Mutating a minibinder against a bacterial restriction endonuclease domain-containing protein

Target sequence: MDVPTATQFAICIRSDDPDLLTPRKIYQILPDTSAARSSYLRVVDNEGEDYLYPSQCFIRVEFAPDIERVLLQVP

Starting binder, 70 residues: GASRPVEYEFYVPMDGGRRSLIRVIVKDKHEALIVFMVLRRFFKDREQRRALREASDDVLDLLDELEAQQ

Folding the sequences together gives this model.
Amino acid sequence: MDVPTATQFAICIRSDDPDLLTPRKIYQILPDTSAARSSYLRVVDNEGEDYLYPSQCFIRVEFAPDIERVLLQVP
Amino acid sequence: GASRPVEYEFYVPMDGGRRSLIRVIVKDKHEALIVFMVLRRFFKDREQRRALREASDDVLDLLDELEAQQ
């Protein structure tokens, strides 16, 4: 039985609104099974709000939990 | 187009002597370069940068091999 320790993040590669999503910045992805079935990611943007964004605008990265704290400390 | 992303796992040394897993999912060399450029902003220790460089080289080689098979 694998330990579910990985946290999902995404790097923005394209954005229609750079104030909300900055290209080459890393973002936290929230679980959303409906979004995943539609090729969307629920992403917490620069204003701290979560919205659905097309998955193709991101590069997905998975981290062990101890890395998460490092990533969330950088603006 | 139809995306065929490459998944690659590697470990980065962390505080306390532990190694922590990172998985990257990239479809081409452009995405791979972006991922490792971003990761270098967070991992500054000499051994961490060595791990990132080795992983970056491995991913780029893998992507070259896959492209050559087309």
């Amino acid at each position: 039985m694998d330990v579910p320790t990985a946290t999902q993040f995404a790097i923005c590669i394209r954005s229609d609104d750079p104030d909300l999503l900055t290209p080459r910045k890393i973002y936290q992805i929230l679980p959303d099974t409906s979004a995943a079935r539609s090729s969307y990611l629920r992403v917490v943007d620069n204003e701290g709000e979560d919205y659905l964004y097309p998955s193709q605008c991101f590069i997905r990265v998975e981290f062990a939990p101890d890395i998460e704290r490092v990533l969330l400390q950088v603006p | 187009g139809a995306s065929r992303p490459v998944e690659y796992e590697f470990y980065v040394p962390m505080d306390g002597g532990r190694r922590s897993l990172i998985r990257v999912i990239v479809k081409d060399k452009h995405e791979a370069l972006i991922v490792f450029m971003v990761l270098r902003r967070f991992f500054k220790d000499r051994e961490q940068r060595r791990a990132l460089r080795e992983a970056s080289d491995d991913v780029l080689d893998l992507l070259d091999e896959l492209e050559a098979q087309q």

All structures and binding outcomes here are computed, not measured.

1. Q: Tell me plainly whether L21M, L39Q and R41L help or harm predicted binding. The binder's L21 makes a backbone hydrogen bond with target A64, L39 rests against target F63, and R41 grazes target R24, V74 and P75. A: They harm it greatly, and the starting design remains the template. No reliable binding position emerges. Polar glutamine may suit the aromatic F63 poorly, but the mutations' effects cannot be separated.

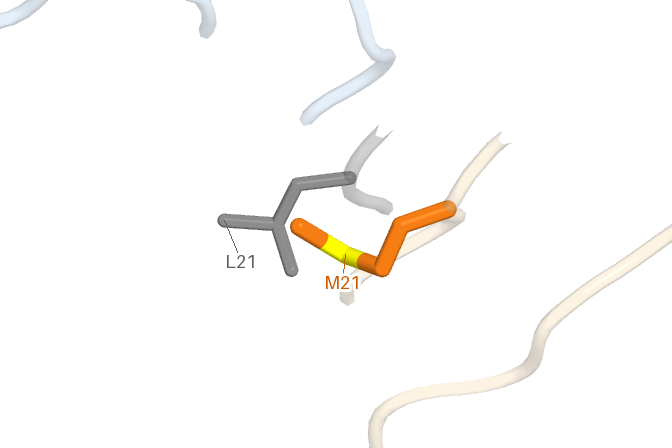
L21M, with the old side chain gray and the new one orange; target residues are blue in close-ups, but none is near enough to appear here. These views use one predicted model apiece and draw its polar contacts as dashes; the text goes by what most predictions agree on, which may be fewer bonds.

2. Q: Consider V35I and F43I. The binder's V35, in its first helix, contacts target I11 and I59, and its loop residue F43 contacts target I67. Do they raise, lower or preserve predicted binding? A: They lower it sharply and are dropped. The complex becomes uncertain. Both sites stay hydrophobic, so shape may be at fault: one side chain grows while the other loses its ring.

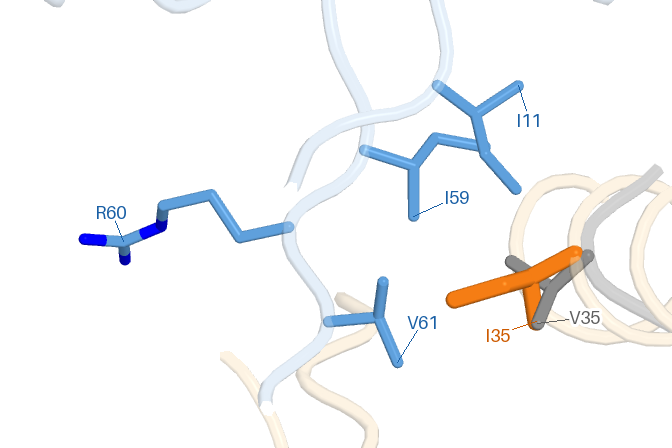
V35I beside target I11, I59, R60 and V61.

3. Q: Does V35W alone, at the same contact with target I11 and I59, strengthen predicted binding? A: No, it gets much weaker, and the template stands. The binder has no convincing placement. Tryptophan is probably too large to fit between the helix and the target's strands.

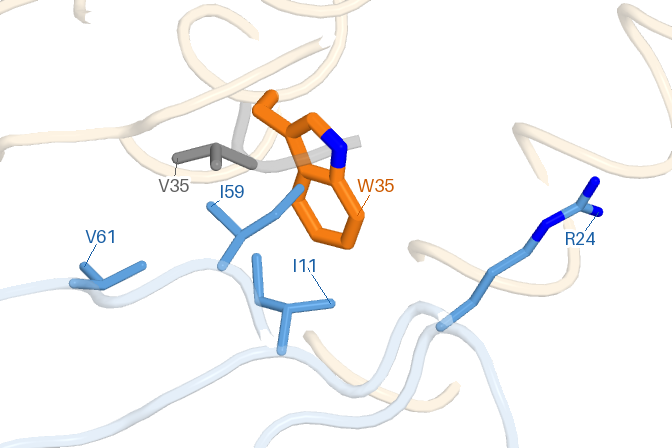
V35W with target I11, R24, I59 and V61.

4. Q: Do S20K, R23D and V24E, in the binder's second strand, help or harm predicted binding? S20 hydrogen-bonds to target D66 and touches target I67, R23 makes a backbone hydrogen bond and a salt bridge with target E62, and V24 brushes target R60 and V61. A: They do great harm and are discarded. The docking is unresolved. Aspartate could repel E62, and glutamate could bring charge into a hydrophobic spot, though neither is tested alone.

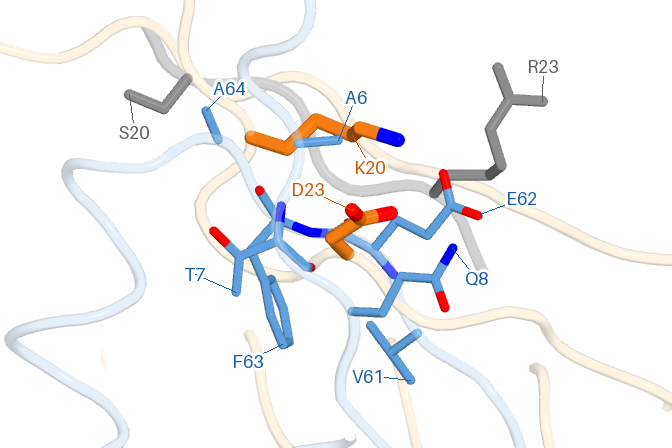
S20K and R23D, overlaid on the template's pose, near target V61, E62, F63 and A64.

5. Q: Consider I22L and V38L. The binder's I22 lies against target F63 and I67, and V38 against target I11 and R24. What happens to predicted binding? A: It falls steeply, so neither is kept. No dependable complex is found. Leucine branches farther from the backbone than either original residue, which may spoil a close fit.

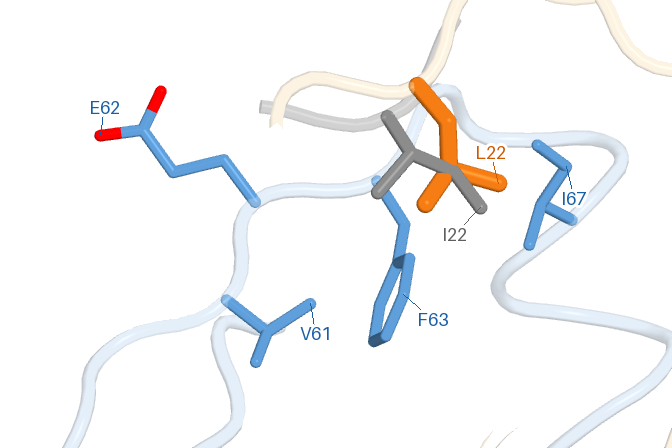
I22L next to target V61, E62, F63 and I67.

6. Q: Do E31Y and F42M strengthen predicted binding? The binder's E31 touches target I59, and F42 meets target I26, L71 and V74. A: No, it gets weaker, and the template is unchanged. The binder's placement is uncertain. Tyrosine's bulk or methionine's flexibility could be responsible, but there are no trustworthy contacts to decide between them.

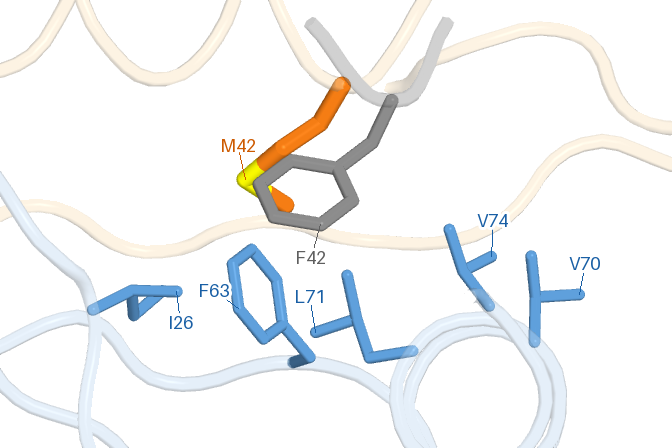
F42M among target I26, F63, V70, L71 and V74.

7. Q: Does L21M by itself help or harm predicted binding? The binder's L21 bonds to target A64, backbone to backbone. A: It helps, and this variant becomes the template. M21 keeps the same hydrogen bond, so the contacts do not explain the gain. The result does suggest that variant 1 suffered from L39Q, R41L or both.

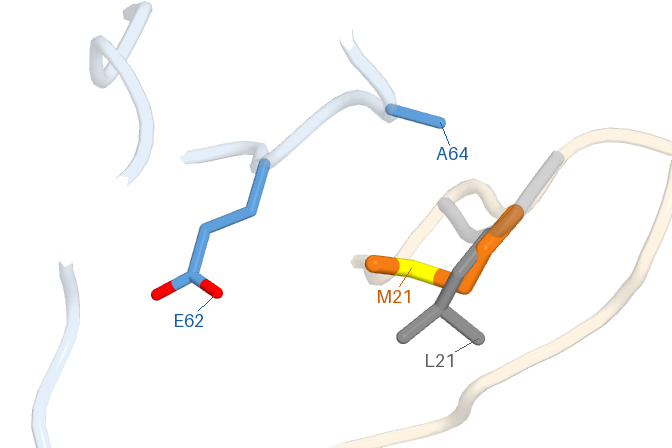
L21M alongside target E62 and A64.

8. Q: Consider M21A, R23T and L39H. The binder's M21 and R23 pair with the backbone of target A64 and E62, and L39 contacts target F63. Is predicted binding raised, lowered or preserved? A: It is greatly lowered, and the template stays. No clear binding mode survives. As in variant 1, a more polar residue replaces L39, hinting that F63 needs a hydrophobic partner, although both strand mutations may contribute.

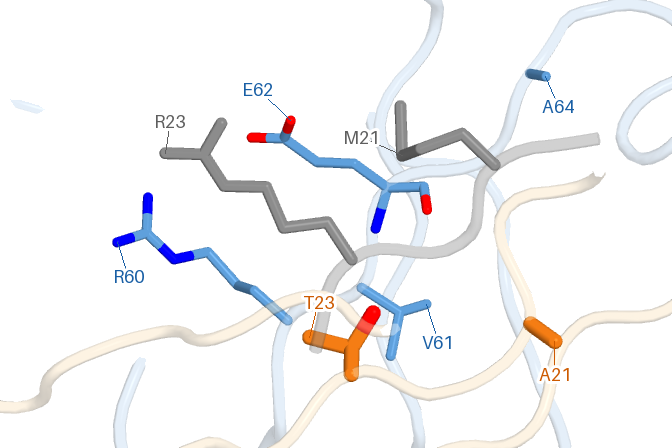
M21A and R23T, superimposed on the template's pose, with target R60, V61, E62 and A64.

9. Q: Do I25T and F42L strengthen predicted binding? The binder's I25 lies against target R60 and bonds to its backbone, while F42 touches target I26, L71 and V74. A: Yes, they strengthen it, and both join the template. T25 keeps the backbone bond without the side-chain packing, and L42 retains I26 and L71 but not V74. Elsewhere, binder V24 gains contact with target V61, and binder V38 loses target I26. Smaller side chains may let the strand settle closer, but neither mutation can claim the credit alone.

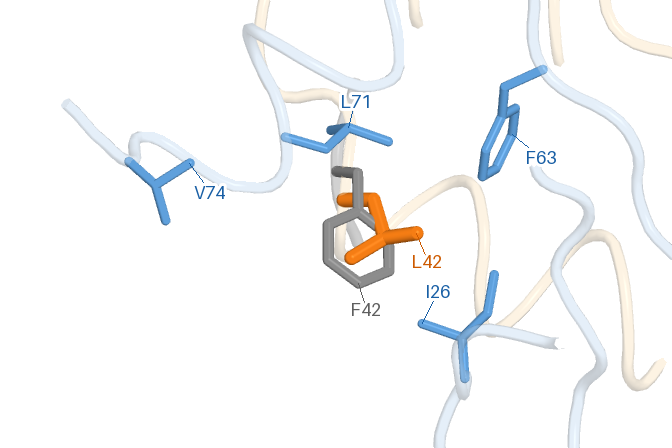
F42L with target I26, F63, L71 and V74.

10. Q: Tell me whether V24H and I34T help or harm predicted binding. The binder's V24 contacts target V61, and I34 contacts target I13 and I59. A: They harm it and are left behind. H24 still meets V61, while T34 keeps I59 but loses I13. Both put polar groups against hydrocarbon side chains, a plausible cost.

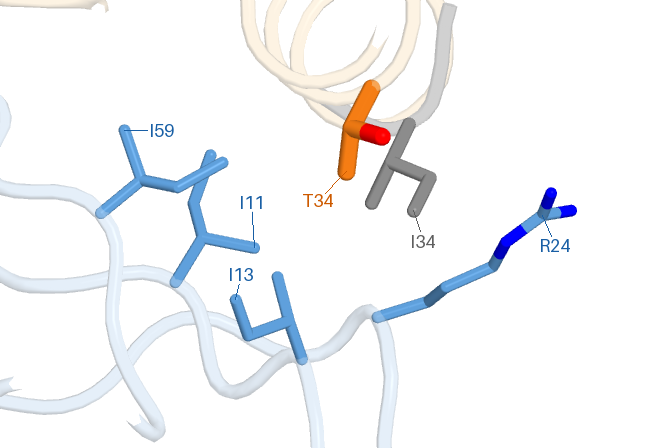
I34T near target I11, I13, R24 and I59.

11. Q: Consider M21L, T25I and L60F. The binder's M21 and T25 bond to the backbone of target A64 and R60, and its L60, in the second helix, has no lasting target contact. Where does predicted binding go? A: Far down, so the template holds. L21 keeps its bond and F60 stays off the interface, but I25 loses its bond and only skims the target. Isoleucine made that bond in the starting design, so the loss probably depends on the surrounding residues.

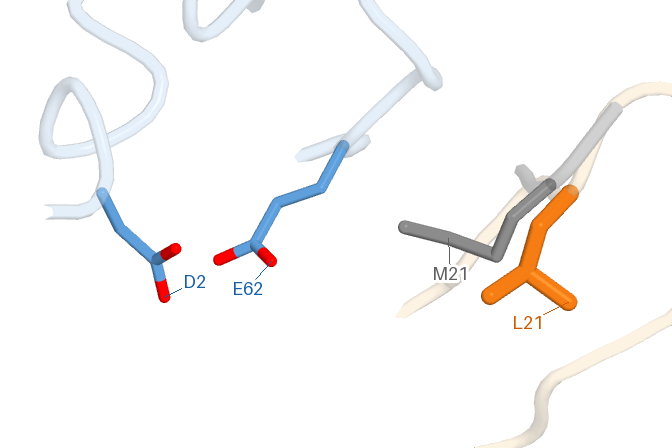
M21L with target D2 and E62.

12. Q: Does S56L strengthen predicted binding? The binder's S56, in the second helix, makes no consistent contact with the target. A: No, it stays about the same, and the mutation is not kept. L56 also makes no regular contact, so its added hydrophobic surface presumably has nothing on the target to cover.

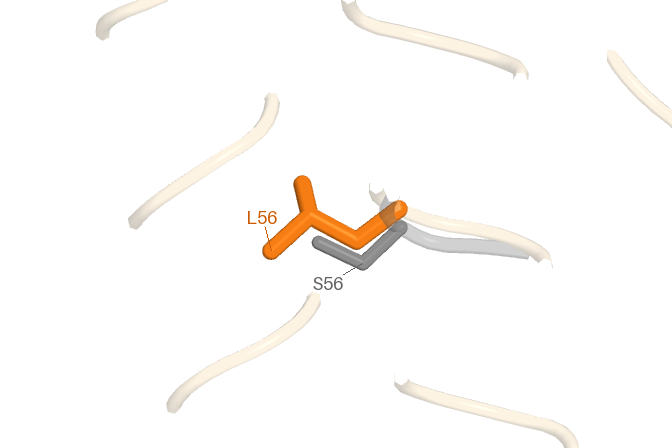
S56L, with no target residue close enough to draw.

13. Q: Does R23Y help or harm predicted binding? The binder's R23 lies along target E62, making both a backbone hydrogen bond and a salt bridge. A: It harms it badly and is rejected. Y23 keeps the backbone bond and side-chain contact, but neutral tyrosine cannot form the salt bridge. Binder T25 also loses its bond to target R60, suggesting that the charge pair helps hold the neighboring stretch of strand in place.

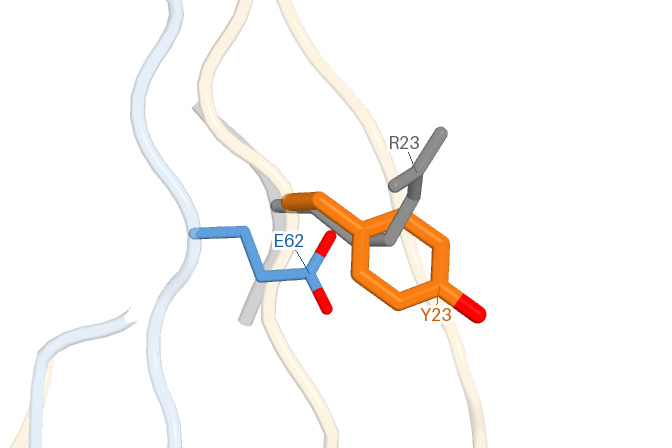
R23Y beside target E62.

14. Q: Consider A2P, H30R and V35A. The binder's A2 and H30 have no persistent target contacts, while V35 meets target I11 and I59. Do they raise, lower or preserve predicted binding? A: They raise it, and all three enter the template. P2 and R30 remain off the interface, and A35 touches I59 but not I11. A small residue may let the helix sit more comfortably, consistent with the losses in variants carrying isoleucine or tryptophan here. The other two mutations could also contribute indirectly.

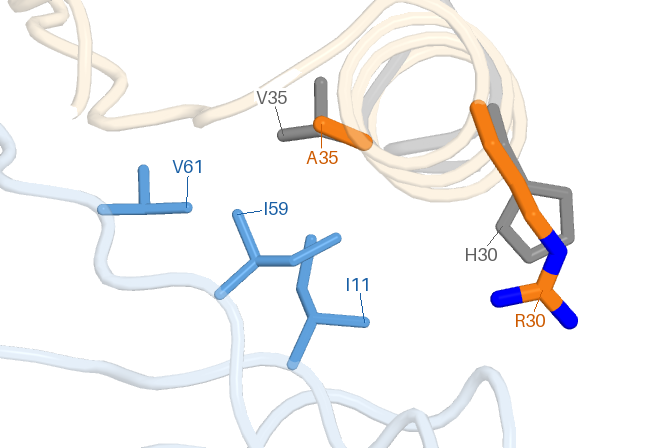
V35A and H30R, shown with target I11, I59 and V61.

15. Q: Do R23P and T25V strengthen predicted binding? The binder's R23 has its backbone bond and salt bridge with target E62, and T25 its backbone bond with target R60. A: No, it becomes far weaker, and neither is adopted. Both new residues only graze the target. Binder M21 loses its bond to target A64 and binder M37 leaves target R24, although binder F43 gains target V70 and L71. Proline lacks both a charge and a backbone NH, so it probably disrupts the strand pairing.

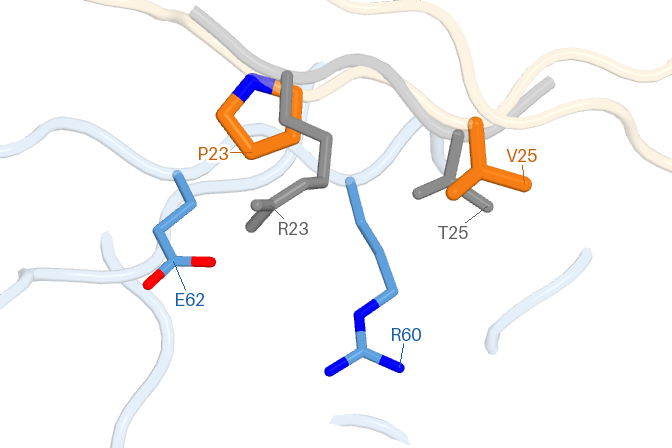
R23P and T25V opposite target R60 and E62.

16. Q: Does M37N help or harm predicted binding? The binder's M37, in the first helix, leans on target R24. A: Neither, really, and the template keeps methionine. The shorter, polar N37 has no stable target contact, which suggests that this interaction contributes little.

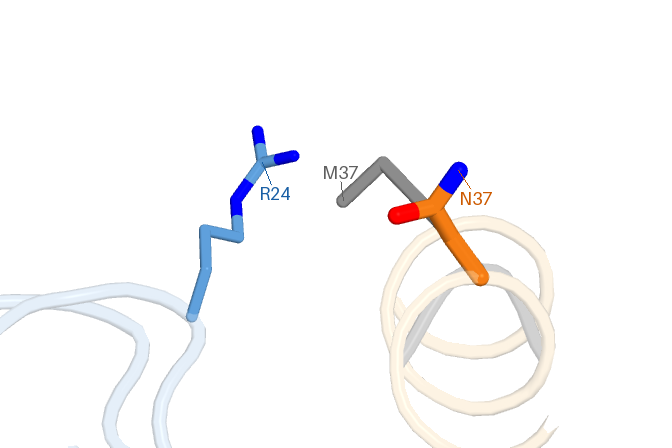
M37N near target R24.

The best design overall is variant 14, which carries A2P, L21M, I25T, H30R, V35A and F42L. It is predicted to bind far better than the starting design, with a confidently modelled interface.

Final binder: GPSRPVEYEFYVPMDGGRRSMIRVTVKDKREALIAFMVLRRLFKDREQRRALREASDDVLDLLDELEAQQ

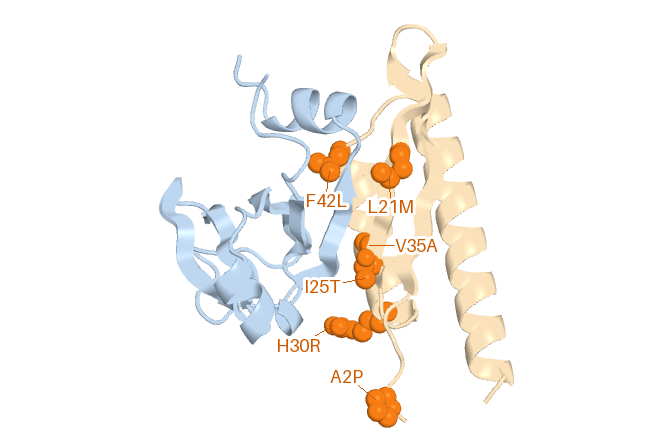
The whole final complex, with the target pale blue, the binder pale orange and side chains that differ from the start as orange spheres.

The predictions favor a binder strand that pairs with the backbone of target R60, E62 and A64, through binder positions 25, 23 and 21. Arginine at 23, opposite E62, has the clearest side-chain support, since every variant replacing it does much worse. Methionine is preferred to leucine at 21, and threonine at 25 appears in the best design. Binder R18 and S20 add polar contacts with target D66.

Beside this strand, the predictions favor closely fitting hydrophobic side chains. Binder M14, I22, L39 and F43 cover target F63 and I67, binder V24 meets target V61, and binder L42 meets target I26 and L71. Binder I34, A35 and V38 cover target I11, I13 and I59, while binder E31 also touches I59 and binder R41 bonds to the backbone of target R24. Positions 37 and 56 each tolerate the mutation tried.

The predictions argue against bulk at 35, proline in the pairing strand, loss of the positive charge at 23, and polar residues at 24, 34 or 39. The warnings about proline and polar residues are less certain, because they come from combined mutations.